Scientist: The target is a DUF732 domain-containing protein from Mycobacteriaceae.

Target sequence: MVLALGMALGVAPSASASEASYVDRLESQFPFLTPAQLLPEGHKVCRFVSAGRPVGDAIPMIVKDLAVTVAVAFEISAAAAEELGC

Starting minibinder: MTLKEIIEKLEKIDAKKSKLSSEDVAKLKAVKEFVKEQYSDPNVDENSTEYRGGKKYAEEFVAKAEAKVNA

This is the structural model for those sequences.
């Protein structure tokens, strides 16, 4: 009997449709960033927002985590808010 | 521009945000929250990379967004 349904093995993104949109948007702007870098940062931004923390707290974190500029960190935070729904 | 002036312009843009793409609306939210946090923080380091880079980003965003909402 077929057991492989839930595995969906070979699916490169383990992301939902919203996570795929988030990654696609950012990779087209910043091809040097990978989904493995982008997804954790997006979820960290959403954790800040859901905890009631200002988005400004996330900007230095993204700059440090990904070694990117403040401008890139803003793009990541905006993409998270729009594509991930936070 | 001062942070207060940036905030005032961002609020005017927000009133017309229906003229912006969903991407620009998301950027507007992030920029507004960042600038307001910096403005209200008595311990802000105005020489930090985060402050100066974020302020420059906000000023440029305001210029682009004003053009879009007033077109």
């Amino acid at each position: 009997m077929v057991l492989a349904l839930g595995m969906a093995l070979g699916v490169a993104p383990s992301a939902s449709a919203s996570e795929a949109s988030y990654v696609d948007r950012l990779e087209s702007q910043f091809p040097f960033l990978t989904p493995a870098q982008l997804l954790p940062e997006g979820h960290k931004v959403c954790r800040f927002v859901s905890a009631g923390r200002p988005v400004g707290d996330a900007i230095p974190m993204i700059v440090k985590d990904l070694a990117v500029t403040v401008a890139v960190a803003f793009e990541i935070s905006a993409a998270a808010a729009e594509e991930l729904g936070c | 521009m001062t942070l207060k002036e940036i905030i005032e312009k961002l609020e005017k843009i927000d009133a017309k945000k229906s003229k912006l793409s969903s991407e620009d609306v998301a950027k507007l939210k992030a920029v507004k929250e960042f600038v307001k946090e910096q403005y209200s923080d008595p311990n802000v380091d105005e020489n930090s990379t985060e402050y100066r880079g974020g302020k420059k980003y906000a000023e440029e965003f305001v210029a682009k967004a004003e053009a879009k909402v007033n077109a």

Colleague: All the structures and binding outcomes here are predictions, with no measurements behind them.

Scientist: The first candidate is E23W. In the binder's second helix, Glu23 touches the target's Arg25, makes a backbone hydrogen bond with Glu82 and lies near the like-charged Glu75. What happens?

Colleague: Computed binding goes down, so the starting design remains the parent sequence. The candidate cannot be placed reliably; perhaps a bulky ring suits this charged patch poorly.

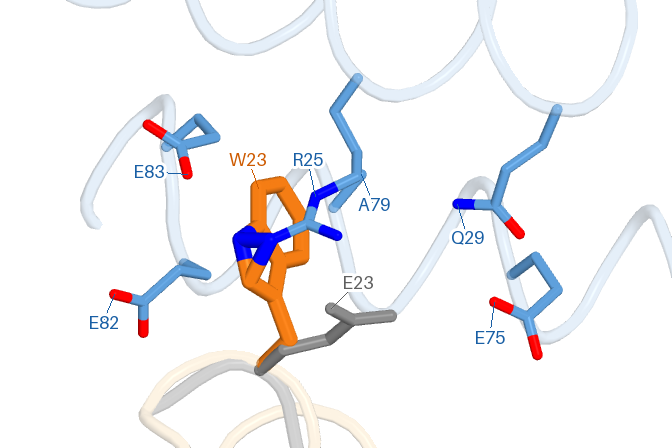
E23W near target Arg25, Glu75 and Glu82, with the old side chain gray, the new one orange and target residues blue. Dashes in these pictures mark polar contacts in a single prediction; the discussion ignores those that don't recur across predictions.

Scientist: What about E37K/Y57E? Binder Glu37 touches target Pro54 near Asp57, while Tyr57, in the binder's third helix, rests against target Ala71 and Phe74 and hydrogen-bonds to Glu75.

Colleague: It is a predicted loss, with an uncertain binding position. Trading an aromatic ring for a negative charge near target Glu75 may hurt, but the two changes cannot be judged separately.

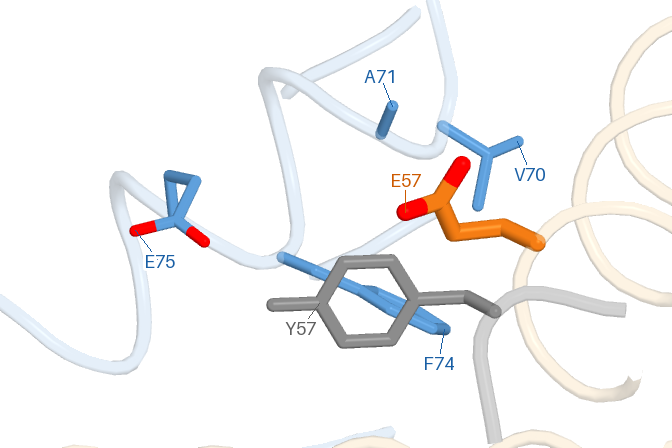
Y57E beside target Ala71, Phe74 and Glu75.

Scientist: E33D shortens an acidic side chain in the second helix that touches target Val55. How does it fare?

Colleague: It is superior by the score and becomes the parent sequence. Asp33 meets target Pro54 and hydrogen-bonds to the backbone of Val55, which its shorter reach may favor. Binder Lys29 and Ala30 also gain contacts with target Val55 and Phe74, respectively, while binder Glu37 leaves Pro54.

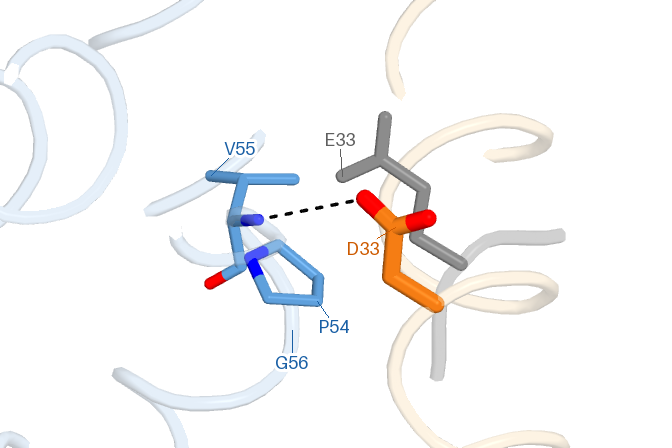
E33D with target Pro54, Val55 and Gly56.

Scientist: And E23Q? Binder Glu23 now forms a salt bridge with target Arg25, though it still lies near Glu75.

Colleague: Computed binding drops sharply, and no dependable complex emerges. Glutamine is similar in size but neutral, suggesting that attraction to Arg25 outweighs repulsion from Glu75. The tryptophan result fits that reading.

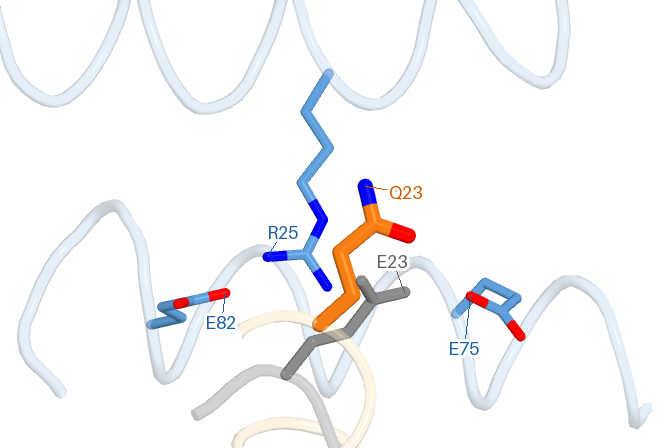
E23Q among target Arg25, Glu75 and Glu82.

Scientist: Next is K29T/D33E. Binder Lys29 leans on target Val55, and Asp33 has its Pro54 contact and backbone hydrogen bond.

Colleague: That is far inferior by the score, with no trustworthy placement. Undoing E33D probably contributes, although threonine's share is unknown.

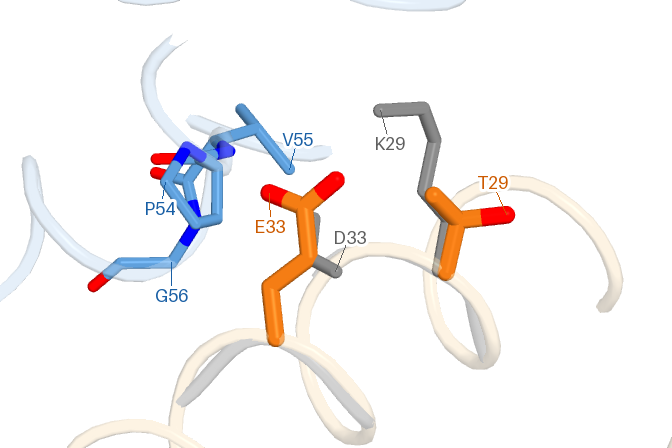
K29T/D33E laid onto the parent's pose, near target Pro54, Val55 and Gly56.

Scientist: What does A26L do? Ala26, in the binder's second helix, sits against target Ala78.

Colleague: The candidate is predicted to bind more weakly. Leu26 reaches target Ala81 and Glu82 instead, while binder Ser22 loses its hydrogen bond to Glu82 and binder Glu23 stops nestling against Arg25. The extra bulk seems to displace its neighbors.

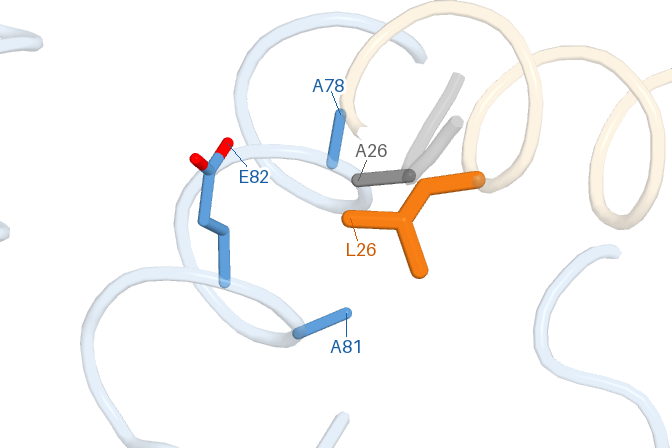
A26L with target Ala78, Ala81 and Glu82.

Scientist: Take A30V/E37R, along the same helix. Binder Ala30 touches target Phe74, and binder Glu37 sits near the target's negative Asp57.

Colleague: Computed binding goes up, and both changes enter the parent sequence. Val30 contacts target Val55, Phe74, Ser77 and Ala78, while Arg37 forms a salt bridge with Asp57. Fuller packing on a mostly nonpolar surface and relief of charge repulsion could each contribute.

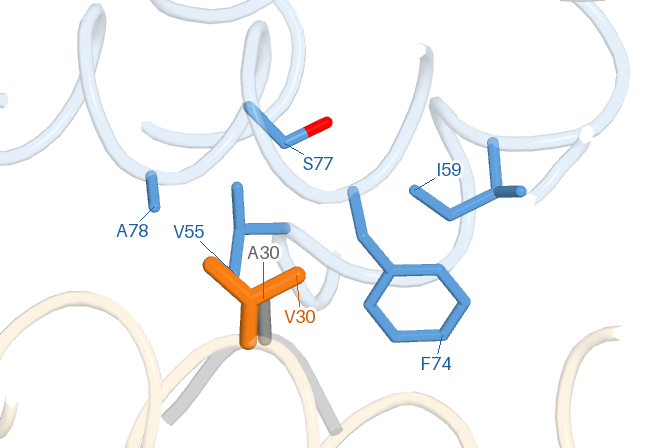
A30V amid target Val55, Ile59, Phe74, Ser77 and Ala78.

Scientist: Next door, binder Val31 also rests on target Phe74. What comes of V31G?

Colleague: A large predicted loss. Gly31 hardly reaches the ring, and binder Lys27 loses contact with target Ala78. Glycine removes nonpolar surface and may also loosen the helix.

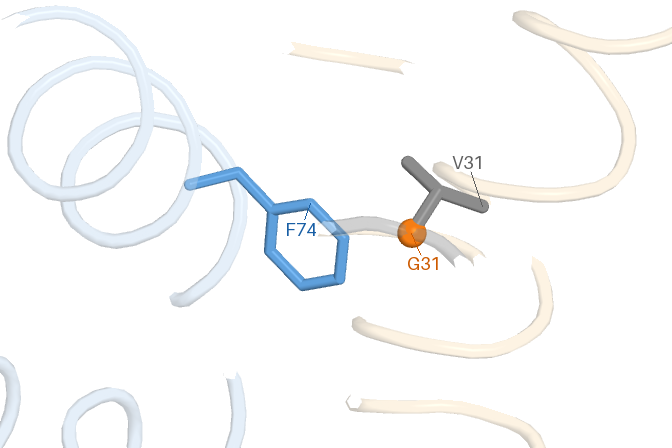
V31G beside target Phe74.

Scientist: K12E reverses a charge in the binder's first helix, where Lys12 has no consistent contact with the target. What is the effect?

Colleague: Computed binding is essentially unchanged, and the parent sequence keeps lysine. Glu12 finds no lasting partner on the target either, which probably explains the indifference.

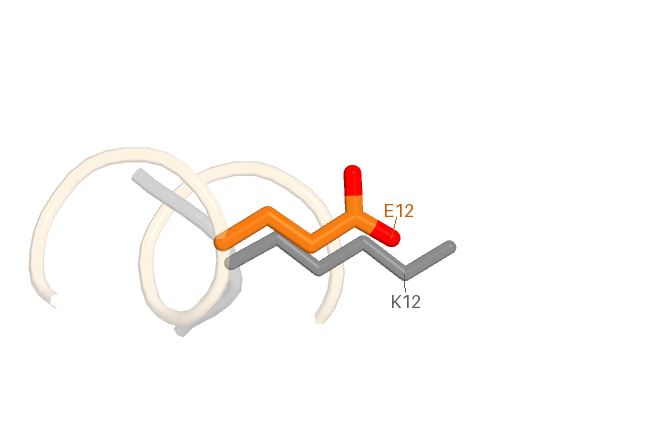
K12E, with no target residue close enough to draw.

Scientist: How about R37S, at the binder arginine that pairs with target Asp57?

Colleague: It is about level by the score, so Arg37 stays. Serine only grazes Asp57, implying that the salt bridge adds little. The earlier paired gain may therefore reflect adding Val30, removing Glu37, or both.

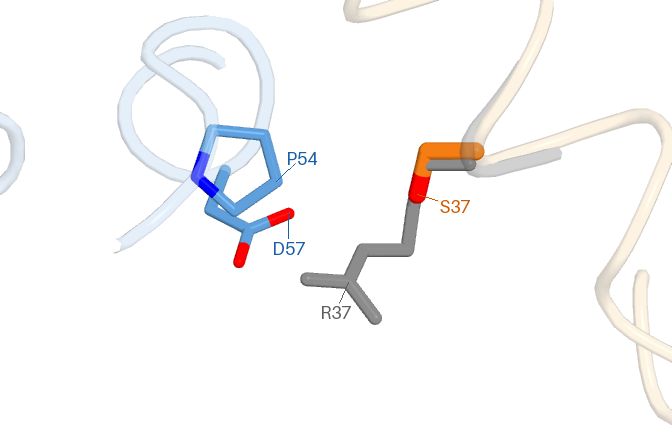
R37S near target Pro54 and Asp57.

Scientist: V31W puts a large ring where the binder's valine meets target Phe74. How does that compare?

Colleague: It is predicted to bind much more weakly, and its contacts are unresolved. Tryptophan may be too big for the space. Together with glycine, it points to a need for modest bulk.

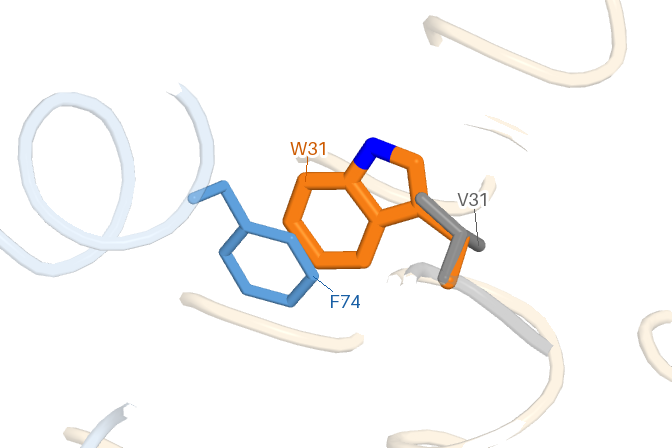
V31W laid onto the parent's pose, beside target Phe74.

Scientist: Now Y57N. Binder Tyr57 still lies against target Ala71 and Phe74 and hydrogen-bonds to Glu75.

Colleague: Computed binding falls steeply, leaving no convincing arrangement of the pair. Asparagine can form hydrogen bonds, but probably lacks the reach and broad surface that tyrosine supplies here.

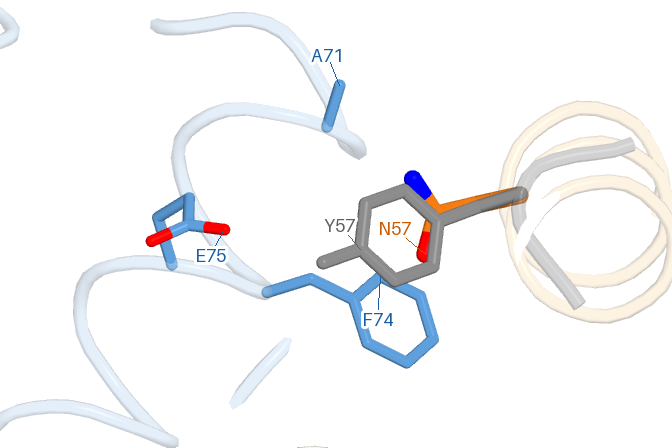
Y57N with target Ala71, Phe74 and Glu75.

Scientist: What of D33K/F34M? Binder Asp33 engages target Pro54 and the Val55 backbone, while its neighbor Phe34 lies against the patch around target Ile59 and Phe74.

Colleague: The predicted loss is large, and the geometry is too uncertain to read. Lysine cannot accept a hydrogen bond as aspartate does, and methionine lacks a flat ring; either could be responsible.

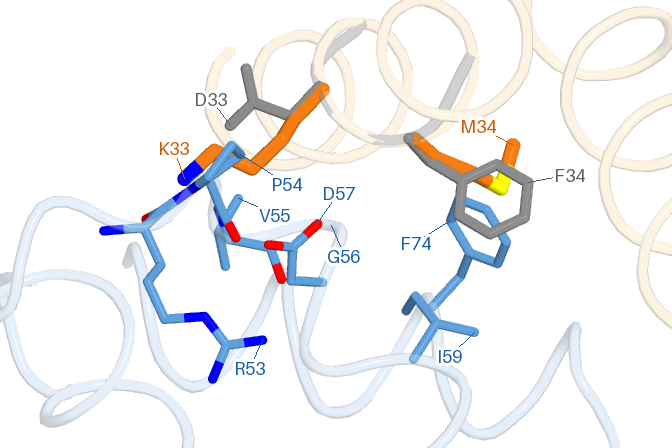
D33K/F34M laid onto the parent's pose, near target Pro54, Val55, Ile59 and Phe74.

Scientist: And Y57M, putting a flexible, nonpolar chain where the binder's tyrosine meets target Ala71, Phe74 and Glu75?

Colleague: It is inferior by the score. Met57 touches target Val70 and Phe74 but makes no hydrogen bond to Glu75. Binder Lys27 shifts from target Ala78 to Phe74, and binder Val30 and Phe34 lose target Ser77 and Phe74, respectively. Nonpolar contact alone apparently does not replace tyrosine's ring and hydroxyl.

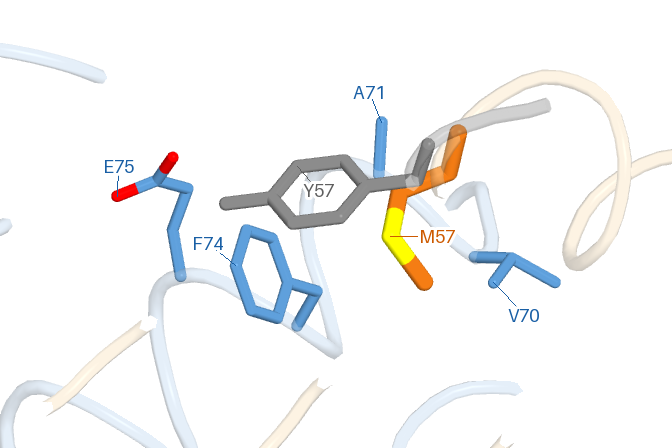
Y57M among target Val70, Ala71, Phe74 and Glu75.

Scientist: In the binder's second helix, Lys27 forms a salt bridge with target Glu75 and touches Ala78. What does K27V bring?

Colleague: Computed binding goes down a long way. Val27 keeps the Ala78 contact but cannot pair with Glu75, and binder Glu23 now sits near the target's negative Glu82. The lysine's positive charge likely balances this acidic neighborhood.

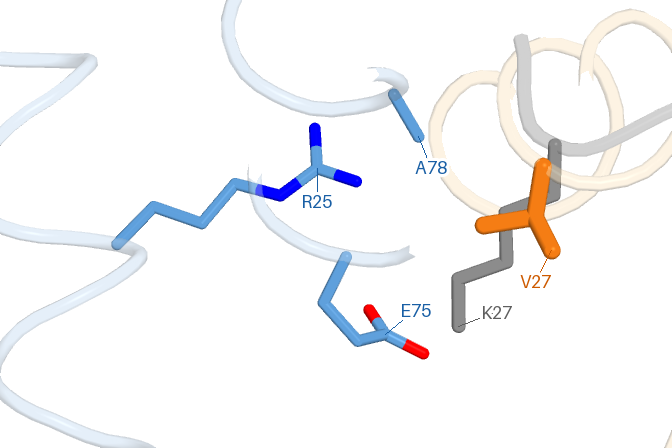
K27V with target Arg25, Glu75 and Ala78.

Scientist: In the binder's third helix, Glu50 rests against target Pro60. What does E50L bring?

Colleague: A large predicted gain, and it joins the parent sequence. Leu50 still meets Pro60, and binder Val30 now reaches target Ile59 too. Leucine probably suits proline's nonpolar ring better than a carboxylate, which is costly to shield from water.

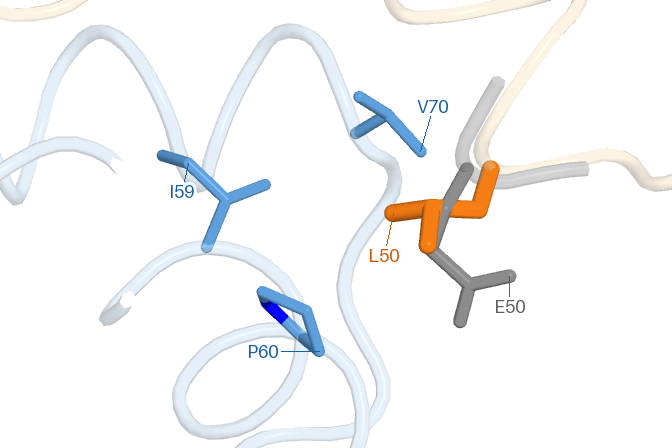
E50L near target Ile59, Pro60 and Val70.

Scientist: F34L exchanges a ring for a branched chain where binder Phe34 touches target Ile59 and Phe74. How does it do?

Colleague: It is predicted to bind far more weakly, so Phe34 stays. Leu34 touches target Gly56 and Phe74 but not Ile59. Binder Val30 also loses Ile59, and binder Asp33 loses both its Pro54 contact and its hydrogen bond to Val55. Binder Arg37 and Leu50 pick up target Pro54 and Ile59, respectively, evidently without compensating. The ring's shape may keep the surrounding contacts aligned.

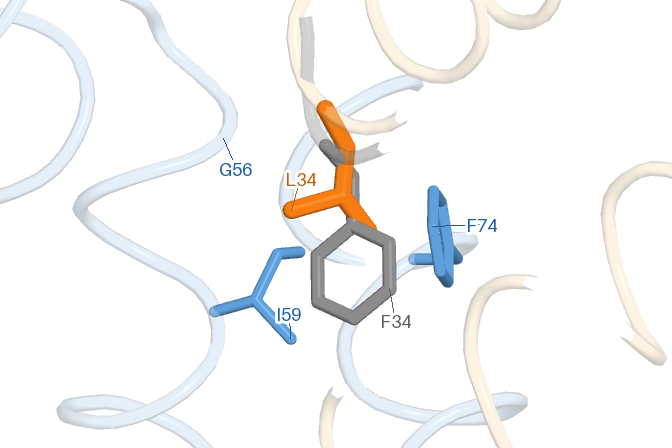
F34L with target Gly56, Ile59 and Phe74.

Scientist: Which candidate is best overall?

Colleague: The one carrying A30V/E33D/E37R/E50L. It is far superior to the starting design by the score, and its interface is predicted with confidence.

Its sequence is: MTLKEIIEKLEKIDAKKSKLSSEDVAKLKVVKDFVKRQYSDPNVDENSTLYRGGKKYAEEFVAKAEAKVNA

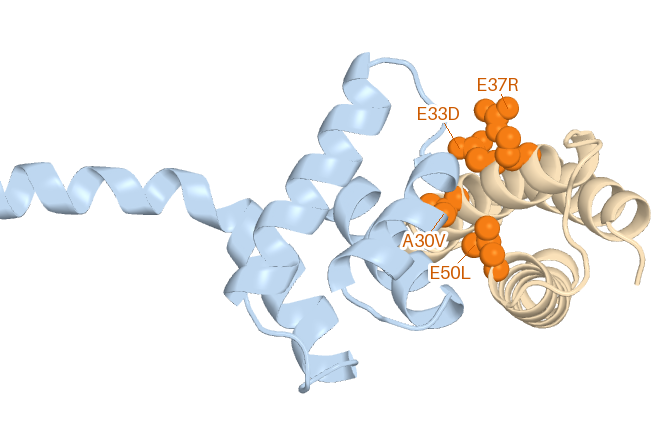
The whole final complex, with the target pale blue, the binder pale orange and side chains that differ from the start as orange spheres.

Scientist: So what does this target want from a binder?

Colleague: The predictions favor a closely fitted nonpolar center over target Val55, Ile59, Pro60 and Phe74. The binder supplies it with compact valines at 30 and 31, a phenylalanine ring at 34 and leucine rather than glutamate at 50. Its Tyr57 adds both a ring for packing and a hydrogen bond to target Glu75.

Around that center, they favor binder Asp33 against the target's Val55 backbone, a negative Glu23 facing target Arg25 and a positive Lys27 facing target Glu75. Not every salt bridge counts equally, since binder position 37 does about as well with serine as with arginine.

On the binder, the predictions argue against extra bulk at 26, glycine or tryptophan at 31, removing the charges at 23 and 27, and giving up the rings at 34 and 57, even for other nonpolar side chains.